Designing a minibinder against the phosphatase KdsC

How does a small helical protein hold on to a surface that is partly greasy and partly polar? The site considered here, on the bacterial enzyme 3-deoxy-D-manno-octulosonate 8-phosphate phosphatase (KdsC), mixes isoleucine, leucine and tyrosine with serines, charged side chains and stretches of loop. A binder has to cover the hydrophobic groups without cutting the polar ones off from hydrogen-bond partners.

The target sequence is: MISKTSIKLFITDVDGTLTDGGMYYTKDGEYMKKFNTRDAFGLRLLQDAGIHVAIITGEDSDIVRARAAKMGISKVFLGVSNKLPLVETLCSELNIGLNNVAYIGDDLNDLQVIQNVGLSFAVADAEPQIQSNAGITTLKNGGHGAVREAVNYVLNLKDS

The starting binder, 93 residues long, is: DDDESPEERRERRRRQRRLLRQIEQALEDGESKEEVHELLFHFHQTLRRSEKEMAAILRQMFRDVLGMEDDPEALERVRRNVRRLQRLVDAMQ

Here is the predicted structure of the unmutated complex.
């Protein structure tokens, strides 16, 4: 095993990871995001298995807030400019280490977390620098099941 | 991990060799990128944190598998990296 340490916290980015990175705007701001149903069910499976789930995004979005509420995810962090210190704070609150964290992302603002967690994923259409630093690159693109694919890897680690 | 017994290490090395043979055979048989990717996942589960060189090779293989069905050079890089992993596993005790 890459580590005998179990995963206790799964963290996902939103734009480009849970979505395909498309941004739908009017003059009044963003009005729509497209999420994938397989990702939502996967995140519920993690919660049912006793793994904490968190969403961290640089964008302050009511759409994300609403989606997280529907998925039963209470650890939702919006408008975050520097993700690694927040991840470290979450680990402290849960009494776990960074080696107990799985993280999936797609762009340069994910890099510091990806370089420091025990298990990291890049979506298939992530920036090349993210792909080269993440432990696993998924087969599926952001918004097209990549998060569900990562969830399945994590759940298989619990069963092995 | 420092707690691994010699017997556990030998079993882990046997599992690693078996998985690398399975990956090599899947590539030779023209299996789908999905099947090869799943075998890479199982190999990933065998690695210890200290095995950084194998981890780096595996990261590159995860990337290359994405394109191996349409890019013969990506497929050849995956094949070459299977052989590199085989040599590393065979060199370890």
């Amino acid at each position: 095993m890459i580590s005998k340490t179990s995963i206790k916290l799964f963290i996902t980015d939103v734009d480009g990871t849970l979505t395909d990175g498309g941004m739908y705007y009017t003059k009044d701001g963003e009005y729509m995001k497209k999420f994938n149903t397989r990702d939502a069910f996967g995140l519920r499976l993690l919660q049912d298995a006793g793994i904490h789930v968190a969403i961290i995004t640089g964008e302050d979005s009511d759409i994300v807030r609403a989606r997280a509420a529907k998925m039963g995810i209470s650890k939702v962090f919006l408008g975050v400019s520097n993700k690694l210190p927040l991840v470290e704070t979450l680990c402290s609150e849960l009494n776990i280490g960074l080696n107990n964290v799985a993280y999936i992302g797609d762009d340069l603002n994910d890099l510091q977390v990806i370089q420091n967690v025990g298990l990291s994923f890049a979506v298939a259409d992530a920036e090349p620098q993210i792909q080269s630093n993440a432990g696993i690159t998924t087969l599926k693109n952001g918004g097209h099941g990549a998060v569900r694919e990562a969830v399945n890897y994590v759940l298989n680690l619990k069963d092995s | 991990d420092d707690d691994e017994s010699p017997e556990e290490r030998r079993e882990r090395r046997r599992r690693q060799r078996r998985l690398l043979r399975q990956i090599e055979q899947a590539l030779e048989d023209g299996e789908s990128k999905e099947e090869v990717h799943e075998l890479l996942f199982h190999f990933h589960q065998t690695l210890r944190r200290s095995e950084k060189e194998m981890a780096a090779i595996l990261r590159q293989m995860f990337r290359d598998v994405l394109g191996m069905e349409d890019d013969p050079e990506a497929l050849e890089r995956v094949r070459r990296n299977v052989r590199r992993l085989q040599r590393l596993v065979d060199a370890m005790q």

None of these binders has been made or tested, and all structures and binding effects are predictions. In the starting model, the binder meets the target through its second and third helices and the loop between them. A script chooses the edits and applies each set to the best design so far.

Q: What happens when the starting binder receives Q45Y, R48K and V65A?

A: The design comes out behind in the prediction. On helix 2, Tyr45 rests against the target's Leu157, as glutamine does. Lys48 in the loop gives up arginine's faint contact with target Met1 and Ile2, and Ala65 on helix 3 loses valine's light touch on target Leu139. No single edit can be blamed, and the starting binder stays.

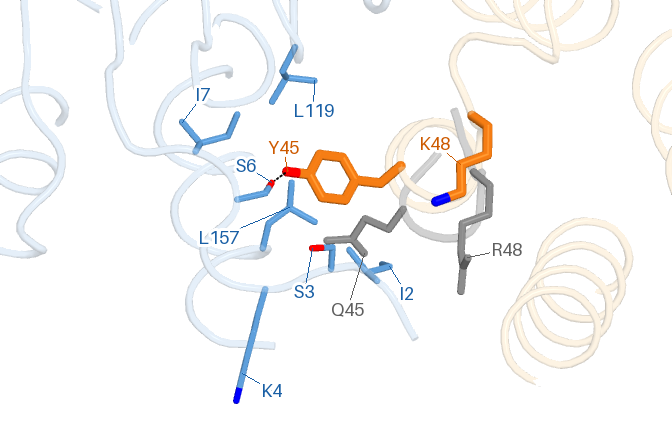
Q45Y and R48K near target Ile2, Ser3 and Leu157, with old side chains in gray, new ones in orange and target residues in blue. In every panel, a dashed line is a polar contact in that particular model; the text follows the consensus of the predictions, so the two can differ.

Q: What does R13L do on the binder's first helix?

A: The modelled interface improves. Neither arginine nor leucine has a steady contact with the target here, so the contacts do not explain the gain. An effect on the binder's own fold is possible. R13L is carried forward.

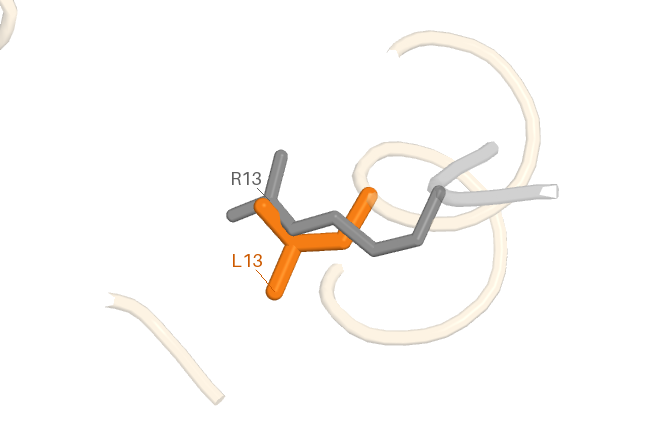
R13L, with no target residue close enough to be drawn.

Q: How does R48M, in the loop after helix 2, fare?

A: The prediction is about level. Methionine settles against the target's Met1, where arginine has no lasting contact in this background. Elsewhere, binder His37 reaches target Thr138, binder Gln45 reaches target Tyr153, and binder Arg49 hydrogen-bonds to target Thr5. Extra contacts evidently need not make a better design, and the edit is set aside.

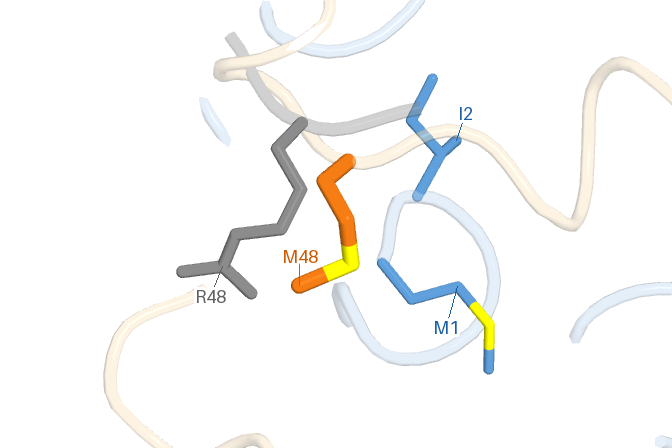
R48M beside target Met1 and Ile2.

Q: What comes of F41L on helix 2?

A: This design comes out ahead in the prediction. Phe41 lies against the target's Ile136 and Tyr153, with a backbone hydrogen bond to the tyrosine. Leucine covers both residues without that bond, and binder Gln45 gains contact with target Tyr153. The smaller, nonaromatic side chain may fit this hydrophobic patch more comfortably. F41L joins R13L in the best design so far.

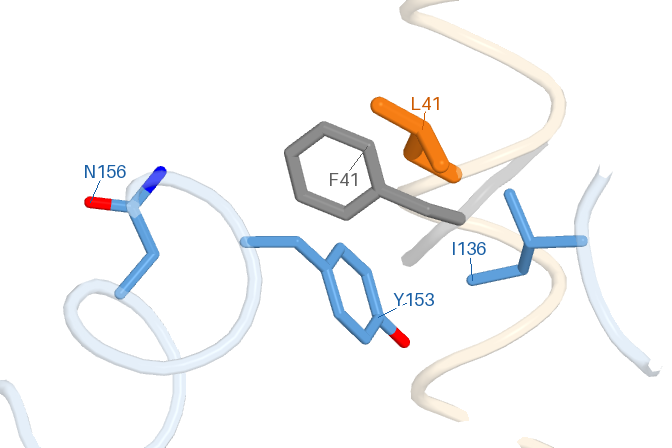
F41L with target Ile136, Tyr153 and Asn156.

Q: What if E34D, F62L and R63E are made together?

A: The modelled interface deteriorates sharply, and the binder can no longer be placed reliably on the target. Before the edits, Glu34 on helix 2 touches target Leu139. On helix 3, Phe62 covers target Ile136 and Thr137, while Arg63 lies along target Gln131 and Ser132 and hydrogen-bonds to the serine. Shrinking two side chains and reversing the charge of another plausibly undermines this stretch, but there are no trustworthy new contacts to inspect. The edits are dropped.

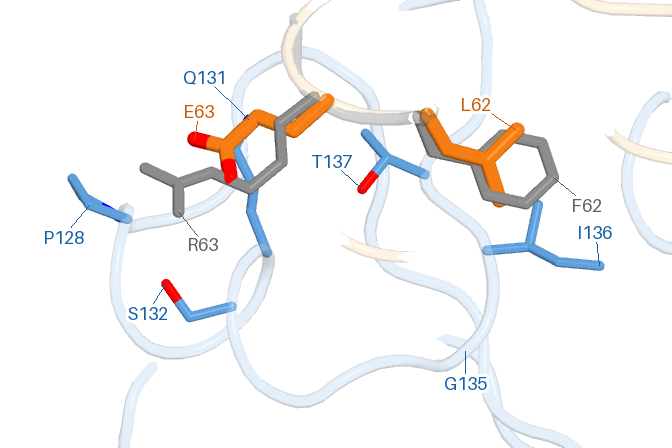
R63E and F62L, laid onto the earlier design's pose, near target Gln131, Ser132, Ile136 and Thr137.

Q: How does the prediction respond to H42D on helix 2?

A: It hardly moves. Neither histidine nor aspartate engages the target steadily, which may be why the new negative charge is tolerated. Binder Arg48 gains contact with target Met1, to no clear benefit. His42 stays.

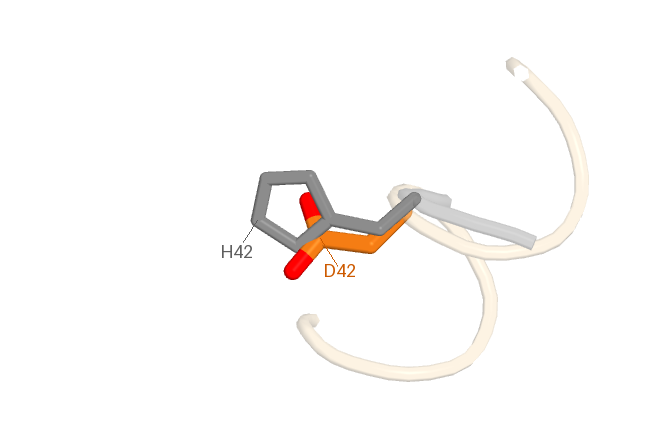
H42D, with no target residue near enough to appear.

Q: What is the effect of H44W, further along helix 2?

A: The design falls far behind in the prediction. His44 sits against the target's Ile136 and hydrogen-bonds to its Tyr153. Tryptophan keeps the Ile136 contact and spreads onto target Met1 and Gly135, but loses the hydrogen bond. The wider coverage seems a poor trade for that polar link, and the larger ring may also be hard to accommodate. Histidine is retained.

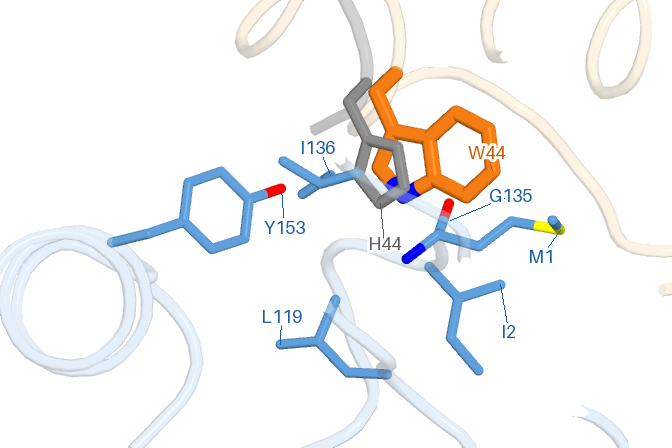
H44W among target Met1, Gly135, Ile136 and Tyr153.

Q: Where do L41Y, Q45K and R59Y take the design?

A: It ends up far behind in the prediction, with no dependable binding arrangement. In the best design so far, Leu41 touches target Ile136 and Tyr153, and Gln45 touches target Tyr153 and Leu157. Arg59 on helix 3 hydrogen-bonds to the backbone of target Ser132 and runs along target Asn133, Ala134 and Gly135. A rigid tyrosine may struggle to imitate that long, flexible hydrogen-bond donor, though the other edits could matter as much. None is kept.

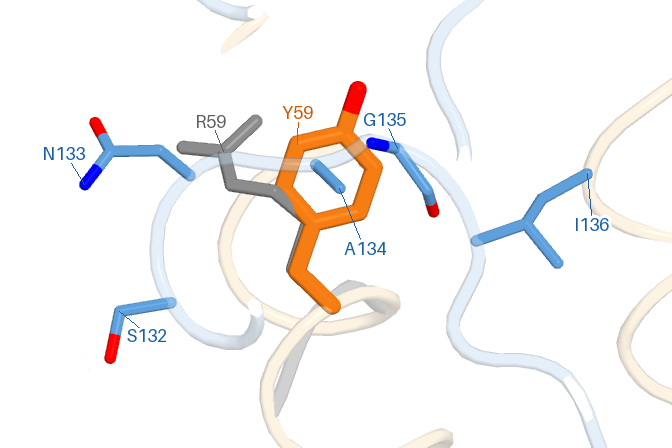
R59Y, laid onto the earlier design's pose, beside target Ser132, Asn133, Ala134 and Gly135.

Q: What about L41I, F62M and L66I, which exchange one hydrophobic side chain for another at each position?

A: The modelled interface deteriorates greatly. Ile41 touches the same target residues as leucine. On helix 3, Met62 keeps target Ile136 but loses Thr137, and Ile66 keeps target Ala124 but loses Leu139. Binder Gln45 also parts from target Leu157. Taken together, the losses suggest that shape matters here as well as greasiness. The set is discarded.

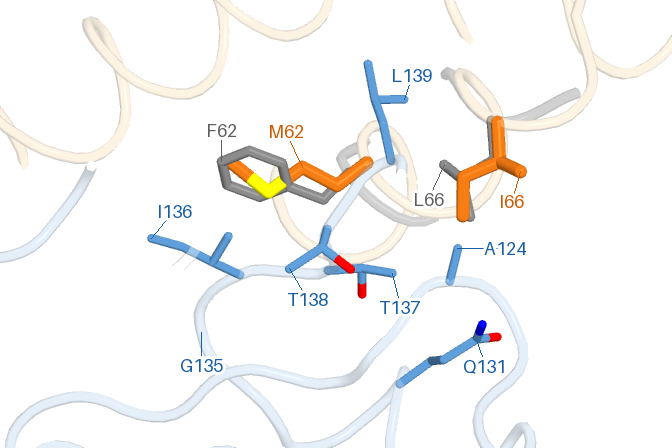
L66I and F62M with target Ala124, Ile136, Thr137 and Leu139.

Q: How does H44L compare with the best design so far?

A: It comes out behind in the prediction. Leucine preserves histidine's contact with target Ile136, but its side chain cannot hydrogen-bond to target Tyr153, and binder Gln45 loses touch with that tyrosine too. Tryptophan and leucine differ in size yet both forfeit the bond, which supports the inference that it matters. His44 remains.

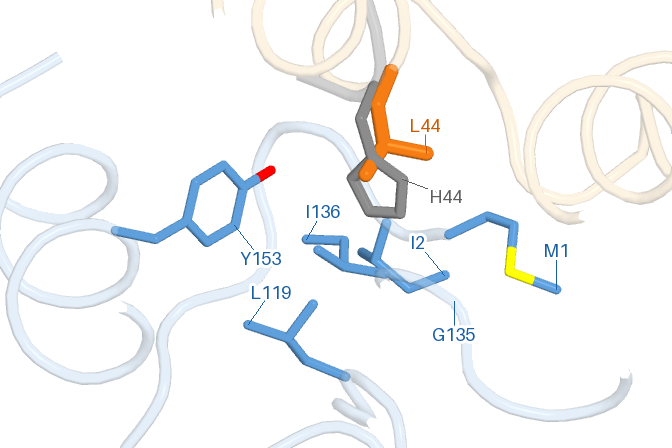
H44L near target Ile2, Ile136 and Tyr153.

Q: What follows from L41E?

A: The modelled interface deteriorates. Glutamate still touches the target's Tyr153, but it gives up leucine's contact with target Ile136 and brings a negative charge close to target Glu149. Lost hydrophobic packing and charge repulsion are both likely costs, and Leu41 stays.

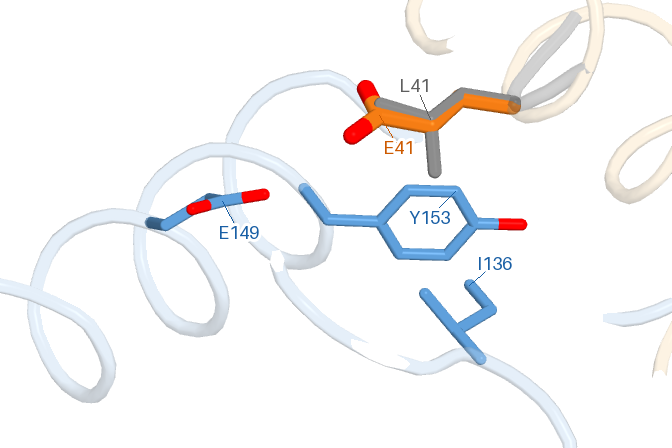
L41E with target Ile136, Glu149 and Tyr153.

Q: How do H44W, Q45Y and R49V behave as a set?

A: The prediction puts this design far behind. Trp44 touches target Gly135 and Ile136 and again lacks the hydrogen bond to target Tyr153. Tyr45 keeps target Leu157 but loses glutamine's contact with Tyr153. In the binder's loop, Arg49 reaches target Met1 and Asn99, whereas valine only grazes Met1. H44W is very costly alone, so it could account for much of this result. All three edits are left out.

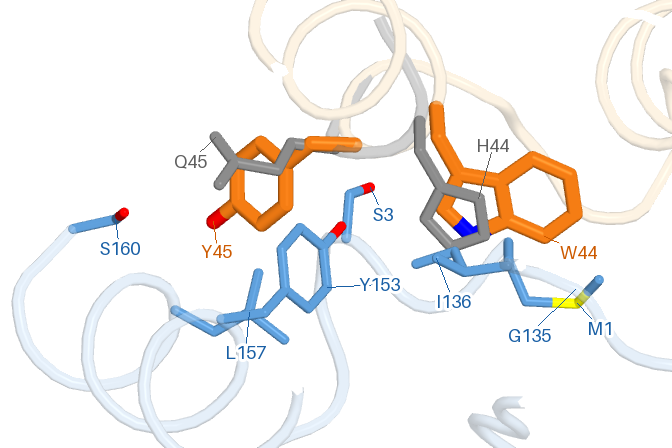
H44W and Q45Y near target Gly135, Ile136, Tyr153 and Leu157.

Q: What do H37M, R49P and R59Q do together?

A: The modelled interface deteriorates severely, leaving the binder's position uncertain. His37 on helix 2 ordinarily leans on target Leu139 and hydrogen-bonds to the backbone of target Thr137, a bond methionine is poorly equipped to replace. Proline removes the arginine that reaches target Met1 and Asn99 and restricts the binder's loop. Glutamine may be too short to reproduce Arg59's bond to the backbone of target Ser132. These possible causes cannot be separated, and nothing is carried forward.

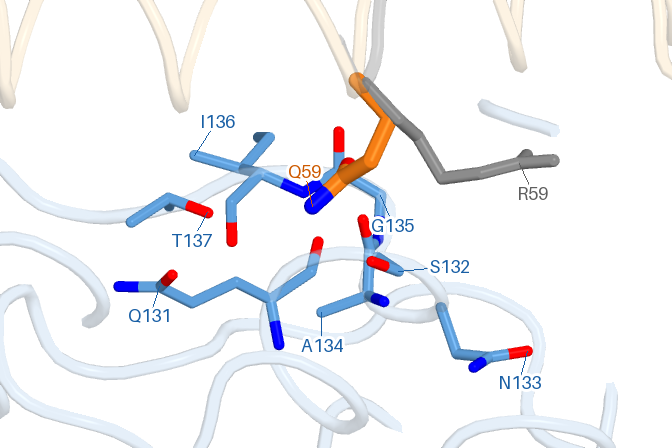
R59Q, laid onto the earlier design's pose, alongside target Ser132, Asn133, Ala134 and Gly135.

Q: What does Q45A do by itself?

A: The predicted outcome is essentially unchanged. Alanine loses glutamine's contact with target Leu157 but stays against target Tyr153, to which its backbone now hydrogen-bonds. Binder His44 also packs against that tyrosine. Gains and losses appear to cancel, and the edit is not adopted.

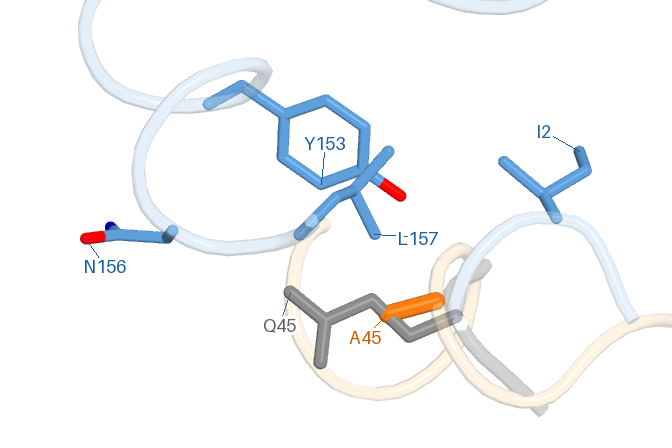
Q45A with target Ile2, Tyr153, Asn156 and Leu157.

Q: What happens when R17Q, Q45A and R48M are combined?

A: The design comes out ahead in the prediction. In place of glutamine's packing on target Tyr153 and Leu157, Ala45 uses its backbone to hydrogen-bond to target Ser3 and Tyr153, including a backbone-to-backbone link with the serine. Met48 rests on target Met1, which arginine only brushes. Binder Asp1 and Arg12 also engage Met1, and binder His44 packs against target Tyr153. Position 17, on helix 1, has no steady contact before or after.

Q45A and R48M each change little alone, the latter in an earlier background. They may cooperate to seat the target's N-terminus, but an indirect contribution from R17Q cannot be excluded. All three are carried forward.

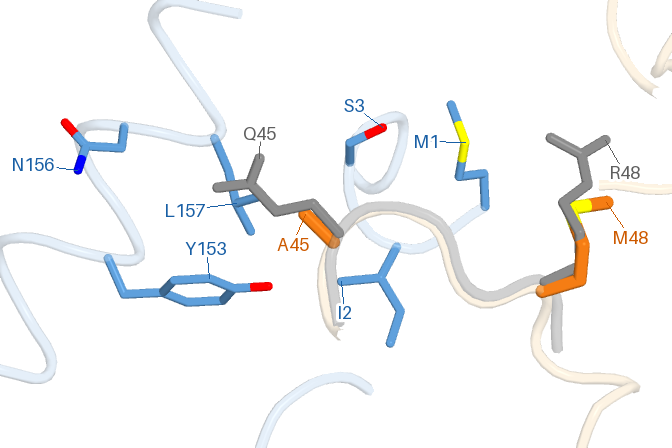
Q45A and R48M near target Met1, Ile2, Ser3 and Tyr153.

Q: In this new setting, how does L41F fare?

A: Restoring phenylalanine makes the modelled interface deteriorate. The ring keeps leucine's contacts with target Ile136 and Tyr153 and adds target Leu157, but a salt bridge between binder Glu8 and target Lys4 disappears. The extra bulk may shift how the binder sits. Leucine is favored in both backgrounds, and it stays.

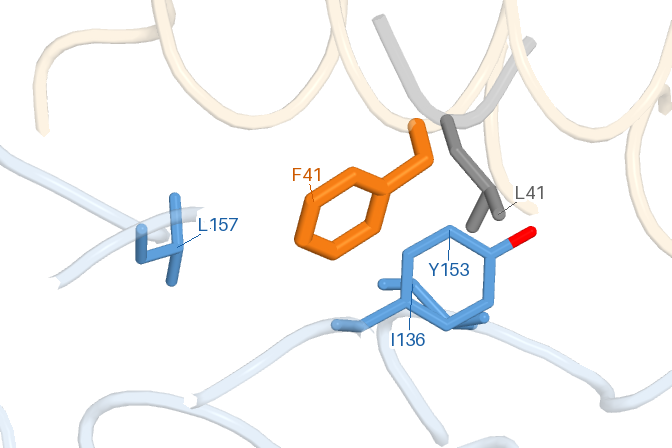
L41F beside target Ile136, Tyr153 and Leu157.

Q: What is the result of A45V?

A: Valine comes out behind in the prediction. It keeps the backbone-to-backbone bond with target Ser3 and packs against target Ser3 and Tyr153, but alanine's other backbone hydrogen bonds to those residues are gone. So is the bond from binder Arg49 to target Thr5. A branched side chain probably hinders the close approach, and Ala45 is retained.

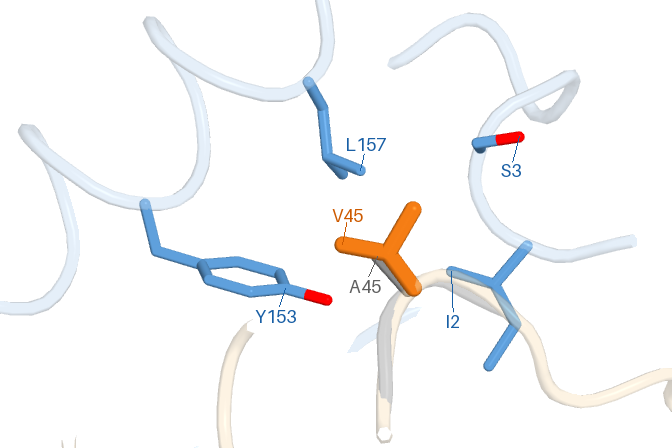
A45V with target Ile2, Ser3, Tyr153 and Leu157.

The best design overall carries R13L, R17Q, F41L, Q45A and R48M. It comes out far ahead of the starting binder in the prediction, and its interface is modelled with confidence.

Its sequence is: DDDESPEERRERLRRQQRLLRQIEQALEDGESKEEVHELLLHFHATLMRSEKEMAAILRQMFRDVLGMEDDPEALERVRRNVRRLQRLVDAMQ

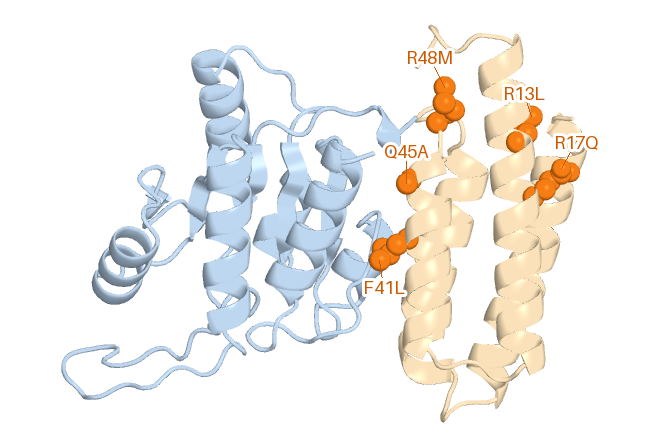
The whole final complex, with the target in pale blue, the binder in pale orange and the side chains that differ from the start as orange spheres.

What this target wants, as far as the predictions go, centers on its Ile136 and Tyr153. Facing them, the predictions favor leucine at binder position 41 over phenylalanine or glutamate, and a histidine at 44 that can both pack and hydrogen-bond. Toward the target's N-terminus, they favor a small alanine at 45 and a methionine at 48, a pairing that comes out ahead in the company of R17Q. Leucine at binder position 13 also helps, for reasons the contacts do not reveal.

The rest of the modelled interface relies largely on residues present from the start. Binder His37 bonds to the target's backbone, binder Arg59 and Arg63 supply long hydrogen-bond donors around target Ser132, and binder Arg49 reaches target Thr5. The binder's Phe62 and Leu66 give hydrophobic cover to target Ala124, Ile136, Thr137 and Leu139. These positions are edited only in groups, so their individual importance is uncertain, but every such group falls far behind.

The predictions therefore favor preserving those side chains, keeping negative charge away from target Glu149, and avoiding extra bulk at binder positions 41, 44 and 45, especially where it costs a hydrogen bond to target Tyr153.